# Tuning a minibinder against the Orientia BolA homolog

The target is the BolA protein homolog from Orientia.

Target sequence: MTSIQEIQDKLSVISPEVMKINDVSPLHKGHIEYLGPKQVSHIHILIISNKFNGMTKVTRHRLINSLLKTEFQNGLHAVSIQALTPSEYTIESGS

Starting minibinder: QNLSLEEIELFIVVDGIVLEFVIEGGTLYIAAFPVNEPMAPAKPVEEYSGEELRFIIELIEKEKPYFDEISKNLMNQIIKEIKKFV

Predicted structure:
């Protein structure tokens, strides 16, 4: 059973300055309640880390996917990812 | 938060197949592999055949109704990019 905490634990190896995980799983829809609706299946991740310096966006994404492989095997169906360095996040957010 | 085409990073599982989508440098990269197998390399969209790309679009469309609005917007943008090569 995949939870937000388990995802946070897996991603903590990246030593993020900021990690925000938004659970957007469809809950209590007719079909979902038959599949165990309390399982996290759809998330949005904002993750900001200096460890991404020198890494392409493709490399960052694939690192995160590799860290979550077990979760994808156990019911995590969708992850959208914004993986940035602190410098990139400042430029993106306009601060 | 604004997700633009240049910032699209989406990873979905459809019918036991992992679909990975990343935009970098104006190029859409796609990886497709069974969820129970090692990650396949991500390749530029232009390295896929039109038939493979149509199948990928079908998988995205099949699952899109079950996603939140942010993911739907990403999926629509990805489909638009793929259709340039079909």
């Amino acid at each position: 059973m995949t939870s937000i905490q388990e995802i946070q634990d897996k991603l903590s190896v990246i030593s993020p300055e900021v990690m925000k995980i938004n659970d957007v799983s469809p809950l209590h829809k007719g079909h979902i309640e038959y599949l165990g609706p309390k399982q996290v299946s759809h998330i949005h991740i904002l993750i900001i880390s200096n460890k991404f310096n020198g890494m392409t966006k493709v490399t960052r994404h694939r690192l995160i996917n590799s860290l979550l492989k077990t979760e994808f095997q156990n019911g995590l169906h969708a992850v959208s990812i914004q993986a940035l360095t602190p410098s990139e996040y400042t430029i993106e957010s306009g601060s | 938060q604004n997700l633009s085409l240049e910032e699209i990073e989406l990873f979905i599982v459809v019918d036991g197949i992992v679909l990975e989508f990343v935009i970098e440098g104006g190029t859409l990269y796609i990886a497709a592999f069974p969820v129970n197998e090692p990650m396949a390399p991500a390749k530029p969209v232009e390295e896929y055949s039109g038939e493979e790309l149509r199948f990928i679009i079908e998988l995205i469309e099949k699952e899109k109704p079950y996603f939140d609005e942010i993911s739907k917007n990403l999926m629509n943008q990805i489909i638009k990019e793929i259709k340039k090569f079909v």

Every structure and binding outcome here is a computer prediction, not a measurement.

## Trial 1

Problem: What happens when the binder's first strand takes the swap Glu9 to Gly?

Solution: Predicted binding improves greatly, and this variant becomes the parent sequence, the base for further swaps. Glu9 rested against the target's His61 and Ile81. Glycine gives up that packing, keeps the backbone hydrogen bond to Ile81 and adds one to His61. Removing the side chain may let the strand settle more comfortably against the target.

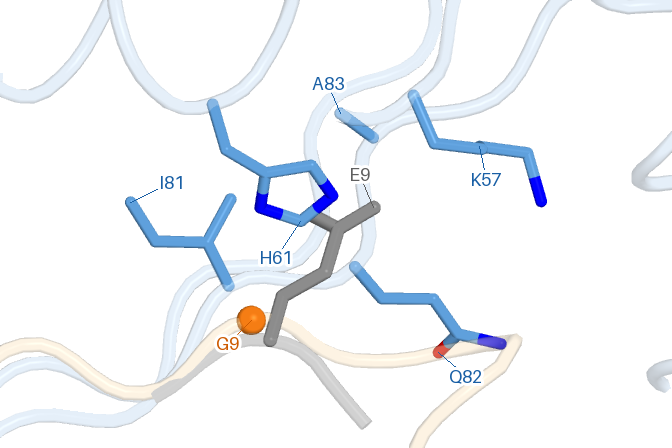
Glu9 to Gly, with the old side chain gray, the new residue orange and target residues, including Lys57, His61 and Ile81, blue. Each close-up shows one of several predicted models, with close polar atoms joined by dashes; the discussion ignores those that don't recur across predictions.

## Trial 2

Problem: Does Pro41 to Asp, in a binder loop, make a difference?

Solution: The prediction hardly moves, so Pro41 stays. Both residues only graze the target's Arg62, and aspartate forms no salt bridge despite its complementary charge.

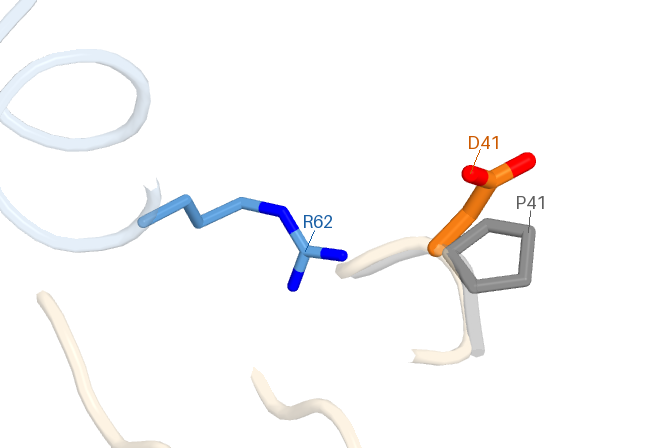
Pro41 to Asp beside the target's Arg62.

## Trial 3

Problem: How does Tyr66 to Asn fare in the binder's first helix?

Solution: It comes out level in the prediction, and Tyr66 is kept. Either side chain merely brushes the target's Pro26 and His42, suggesting that the ring contributes little there.

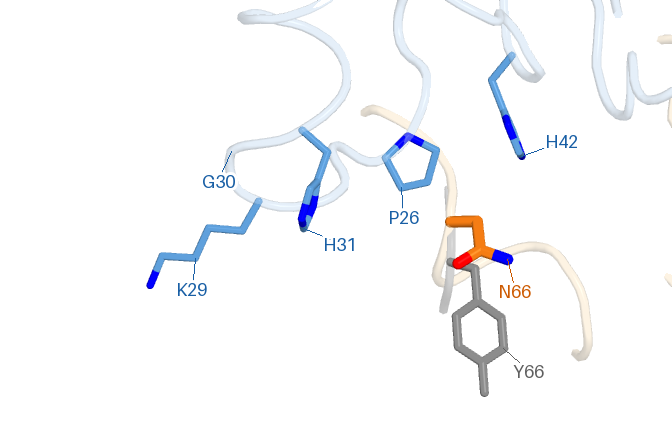
Tyr66 to Asn near the target's Pro26, His31 and His42.

## Trial 4

Problem: What does reversing a charge, Glu20 to Lys, do on the binder's second strand?

Solution: The swap is predicted to impair binding and is dropped. Glu20 forms a salt bridge with the target's Arg62 and a hydrogen bond with its Asn65. Lysine makes neither, and the binder's Ala40 and Ala42 also lose contacts with Arg62. Trading an attraction for a positive charge near arginine is the likely cost.

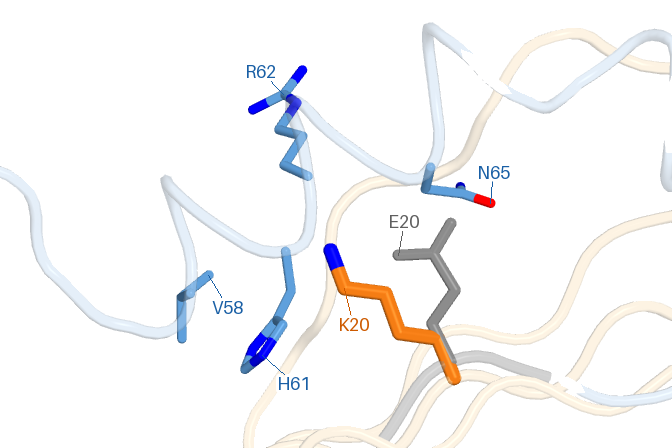
Glu20 to Lys among the target's Val58, His61, Arg62 and Asn65.

## Trial 5

Problem: What follows from Phe11 to Ile on the binder's first strand?

Solution: Isoleucine comes out ahead in the prediction and joins the parent sequence. Like phenylalanine, it nestles against the target's His61, Asn65, Phe72 and Ile81 and pairs its backbone with Val79. Elsewhere, the binder's Asn36 gains a hydrogen bond to the target's Gln73. The unchanged local contacts don't explain the gain, though isoleucine's preference for strands may contribute.

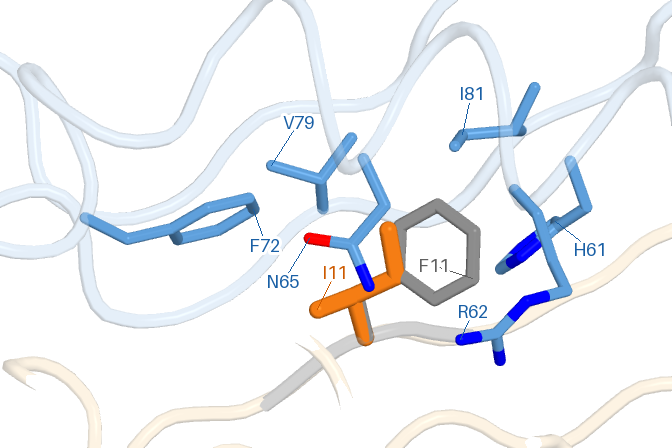
Phe11 to Ile with the target's His61, Asn65, Phe72, Val79 and Ile81.

## Trial 6

Problem: How does the binder respond to the loop swap Met39 to Pro?

Solution: It falls behind in the prediction, so Met39 remains. Methionine lies across Arg62, Asn65 and Ser66 on the target's helix, whereas proline scarcely reaches Arg62. The short, rigid ring seems unable to replace that packing.

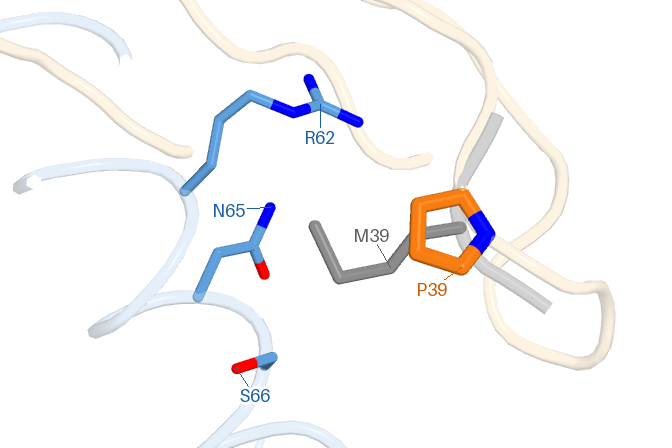
Met39 to Pro opposite the target's Arg62, Asn65 and Ser66.

## Trial 7

Problem: Does removing a charge from a binder loop, Glu7 to Asn, matter?

Solution: Predicted binding is essentially unchanged, and Glu7 stays. Glutamate sits near the target's similarly charged Glu92. Asparagine removes that pairing but only skims the target's Lys57, Ile81, Gln82 and Glu92, so any repulsion is probably mild.

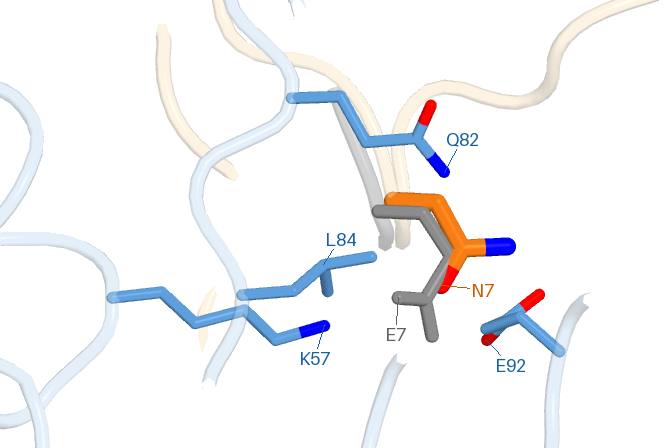
Glu7 to Asn near the target's Lys57, Gln82 and Glu92.

## Trial 8

Problem: What if the binder's second strand takes an aromatic ring, Glu20 to Tyr?

Solution: This is predicted to impair binding severely, and the parent sequence keeps Glu20. Tyrosine still leans on the target's Arg62, but the salt bridge is gone, along with hydrogen bonds to the target's His61, Asn65 and Arg62 backbone. Together with the lysine result, this suggests that the site depends on a carboxylate, which supplies both negative charge and hydrogen bond acceptors.

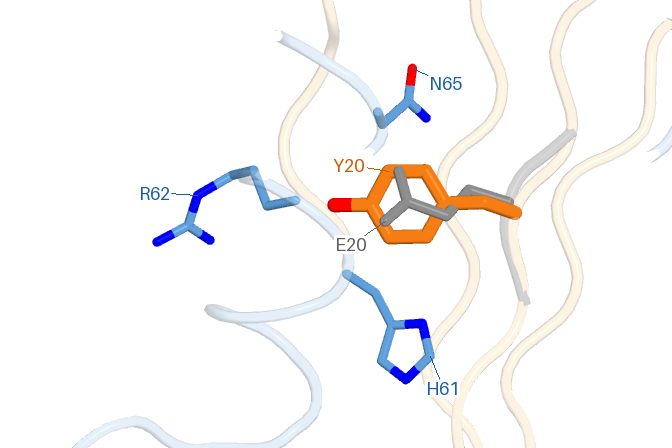
Glu20 to Tyr facing the target's His61, Arg62 and Asn65.

## Trial 9

Problem: What is the effect of Gly9 to Ile on the binder's first strand?

Solution: The variant lands far behind in the prediction, so Gly9 stays. Isoleucine preserves the backbone bond to the target's Ile81 and adds packing against its Arg60, His61 and Ile81. However, the binder's Ile8 and Ile11 lose their packing with the target's Gln82 and Ile81, respectively, and the binder's Glu20 loses its bond to the target's Arg62 backbone. Bulk here appears to dislodge other residues.

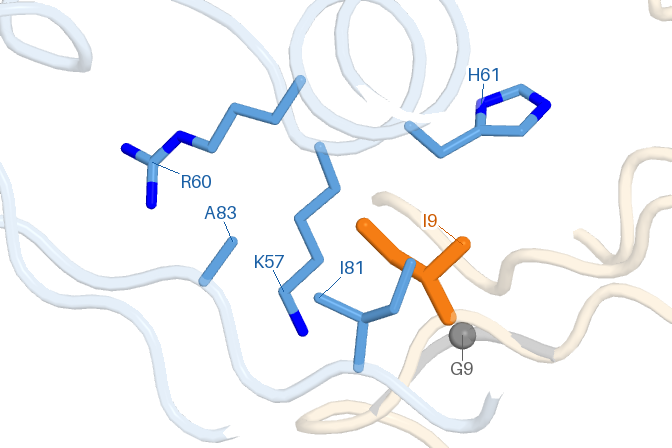
Gly9 to Ile beside the target's Arg60, His61 and Ile81.

## Trial 10

Problem: Does Asn2 to Tyr, near the binder's N-terminus, change anything?

Solution: The two tie in the prediction, and Asn2 is retained. Neither residue keeps a lasting contact with the target from this loop.

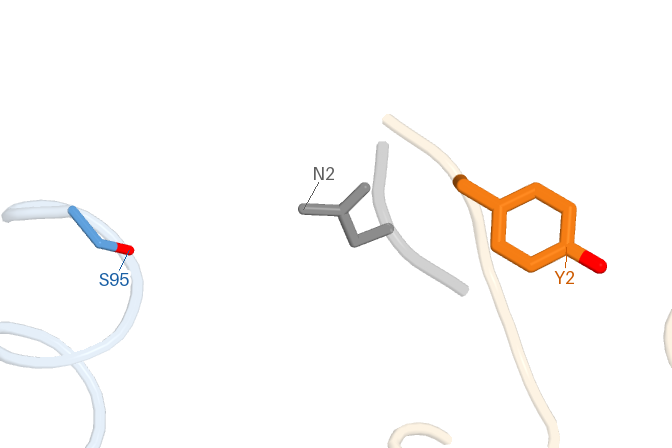
Asn2 to Tyr, shown with the target's Ser95.

## Trial 11

Problem: How does a larger loop residue, Met39 to Trp, suit the binder?

Solution: Tryptophan is predicted to impair binding and is set aside. It still meets the target's Asn65 and Ser66 but exchanges Arg62 for Lys69. Meanwhile, the binder's Val35 and Asn36 lose hydrogen bonds to the target's Lys69 and Gln73, and the binder's Glu20 stops packing against Asn65. Given the proline result, methionine's flexible chain may follow this helix better than either ring.

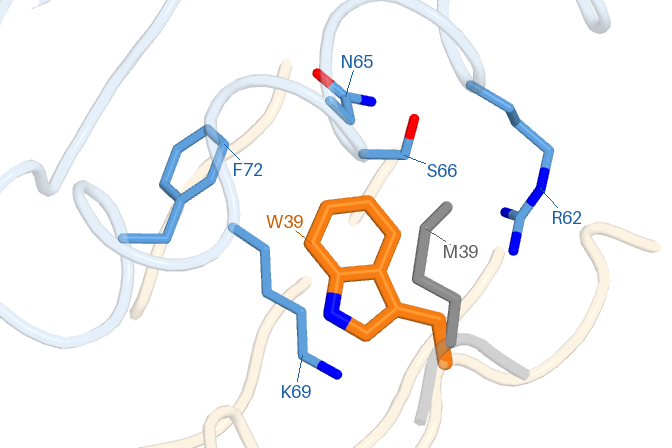
Met39 to Trp along the target's Arg62, Asn65, Ser66 and Lys69.

## Trial 12

Problem: What comes of Phe67 to Met, in the loop between the binder's helices?

Solution: The swap is predicted to improve binding and enters the parent sequence. Both side chains rest on the target's His42 and Ala78, while the binder's neighboring Asp68 gains packing against the target's His44. A more flexible side chain may give the loop room to settle.

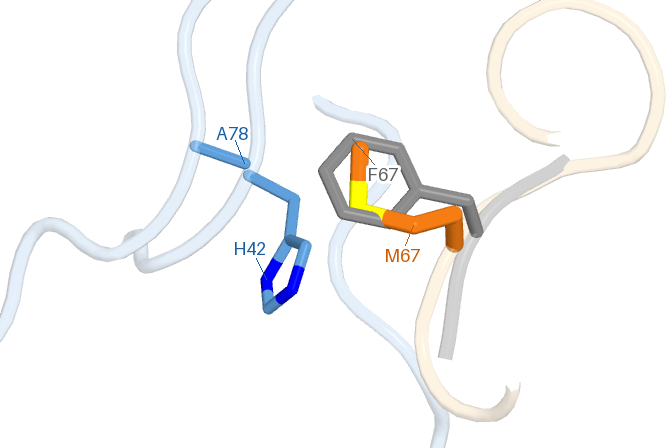
Phe67 to Met against the target's His42 and Ala78.

## Trial 13

Problem: What does Lys80 to Glu do in the binder's second helix?

Solution: It leaves predicted binding much as it was, so Lys80 stays. Neither side chain steadily engages the target, which probably explains why the charge reversal goes unnoticed.

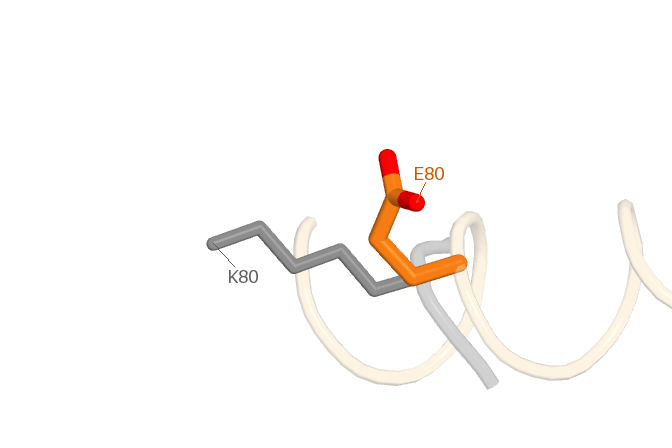
Lys80 to Glu, with no target residue near enough to show.

## Trial 14

Problem: Does the binder's loop swap Asn36 to His shift the balance?

Solution: The prediction is about even, and the parent sequence stands. Asparagine lightly touches the target's Lys69 and Gln73. Histidine sits more fully against Gln73, but that contact apparently adds little.

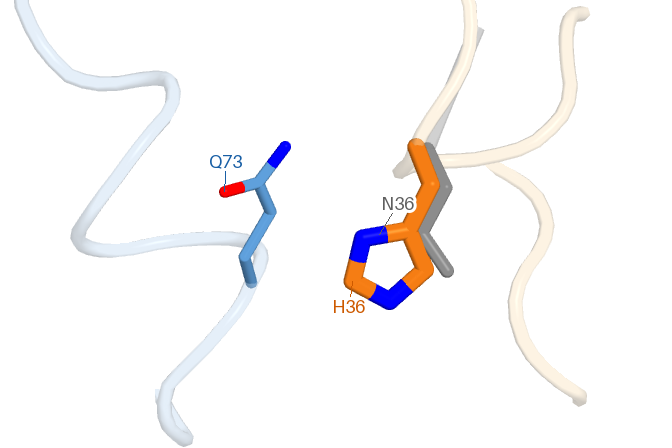
Asn36 to His next to the target's Gln73.

## Trial 15

Problem: How does Gly9 to Leu play out on the binder's first strand?

Solution: Leucine comes out behind in the prediction, and Gly9 remains. It keeps the backbone bond to the target's Ile81 and presses against its Lys57, His61 and Ile81. The binder's Glu6, Leu10 and Ile11 gain contacts too. Yet the binder's Glu20 loses packing and a hydrogen bond with the target's Arg62, and the binder's Val22 slips off His61. Glutamate, isoleucine and leucine all trail glycine, which points to limited room.

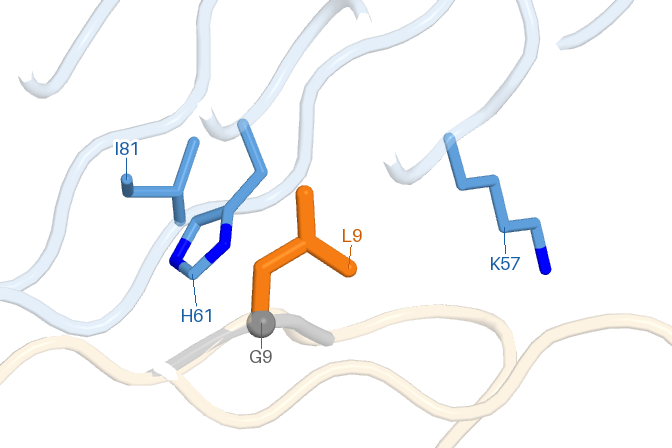
Gly9 to Leu among the target's Lys57, His61 and Ile81.

## Trial 16

Problem: What if the binder's first strand becomes more polar, with Val13 to Ser?

Solution: Predicted binding holds steady, and Val13 is kept. Serine gives up packing against the target's Phe72 but retains the backbone hydrogen bond to its His77. The backbone may matter more than the side chain here.

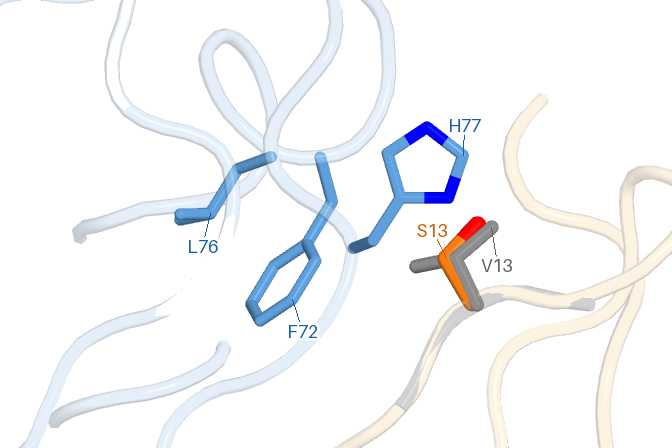
Val13 to Ser near the target's Phe72, Leu76 and His77.

## Trial 17

Problem: What does a positive charge, Asn36 to Arg, do in this binder loop?

Solution: It makes no clear difference to the prediction, so Asn36 stays. Arginine, like asparagine, only grazes the target's Lys69 and Gln73. With histidine also neutral in effect, the position looks tolerant.

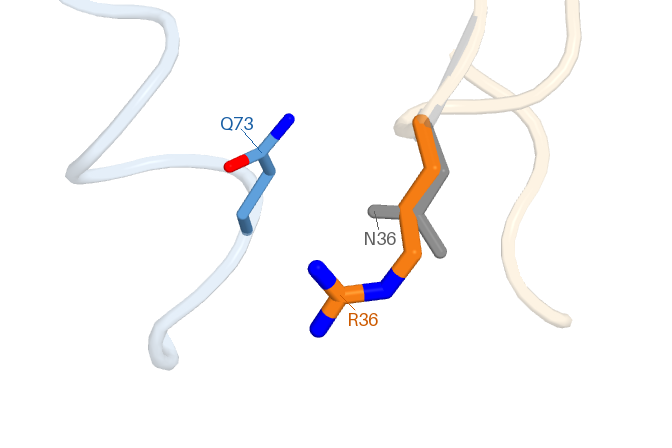
Asn36 to Arg beside the target's Gln73.

## Trial 18

Problem: Does trimming Ile70 to Val in the binder's second helix matter?

Solution: The variant finishes level in the prediction and is not carried forward. Both residues make only glancing contact with the target's His44, so there is probably little packing to lose.

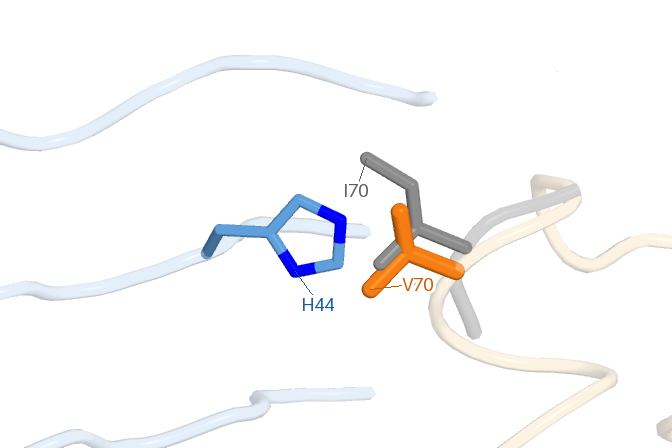
Ile70 to Val near the target's His44.

## Trial 19

Problem: How does Ser71 to Asp fare in the same binder helix?

Solution: Predicted binding stays about the same, and Ser71 remains. Serine hardly reaches the target's His44, whereas aspartate hydrogen bonds to both it and the target's Ser80. However, the binder's Met67 and Asp68 lose packing against the target's His42, Ala78 and His44, so gains and losses may cancel.

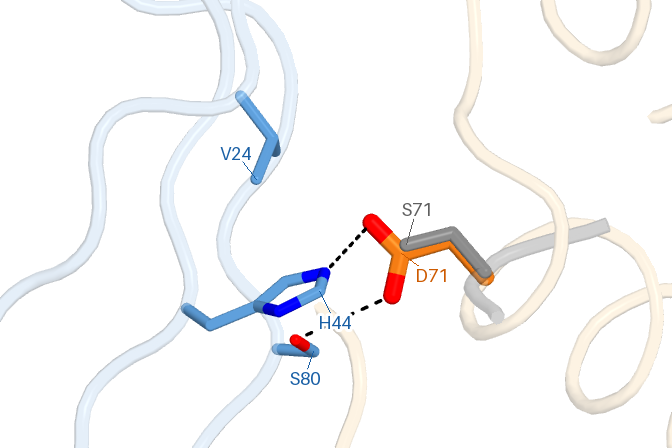
Ser71 to Asp with the target's Val24, His44 and Ser80.

## What this target wants from a binder

The best design combines Glu9 to Gly, Phe11 to Ile and Phe67 to Met. It comes out far ahead of the start in the prediction, and its interface is modelled with confidence.

Final sequence: QNLSLEEIGLIIVVDGIVLEFVIEGGTLYIAAFPVNEPMAPAKPVEEYSGEELRFIIELIEKEKPYMDEISKNLMNQIIKEIKKFV

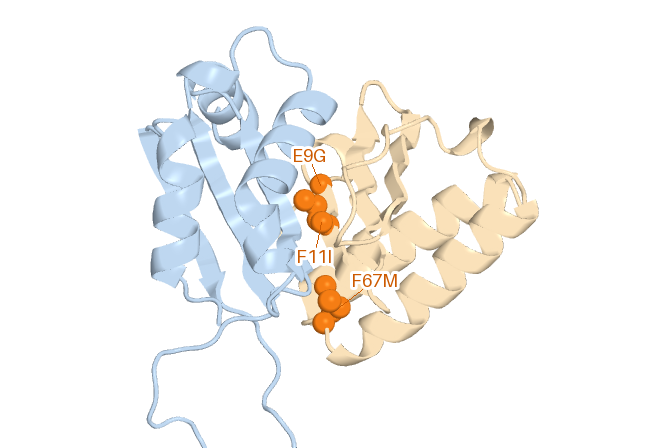
The final complex, with the target pale blue, the binder pale orange and the side chains that differ from the start as orange spheres.

The predictions favor a binder strand that pairs with the target's backbone, joining binder positions 9, 11 and 13 to the target's Ile81, Val79 and His77. Glycine is preferred at 9 over every larger residue tried, and isoleucine over phenylalanine at 11, while 13 accepts valine or serine.

Along the target's helix, they favor the binder's acidic Glu20 facing the target's Arg62 and Asn65, with a flexible methionine at binder position 39 covering the same stretch. Methionine is also preferred to phenylalanine at binder position 67, against the target's His42 and Ala78. The binder's Val22, Glu24, Val35 and Asp68 make further modelled contacts, but their preferences are untested.

The swaps to avoid, by these predictions, are bulky residues at binder position 9, lysine or tyrosine at 20, and proline or tryptophan at 39. Swaps at the fringe change little, and any added contact should be weighed against those it displaces.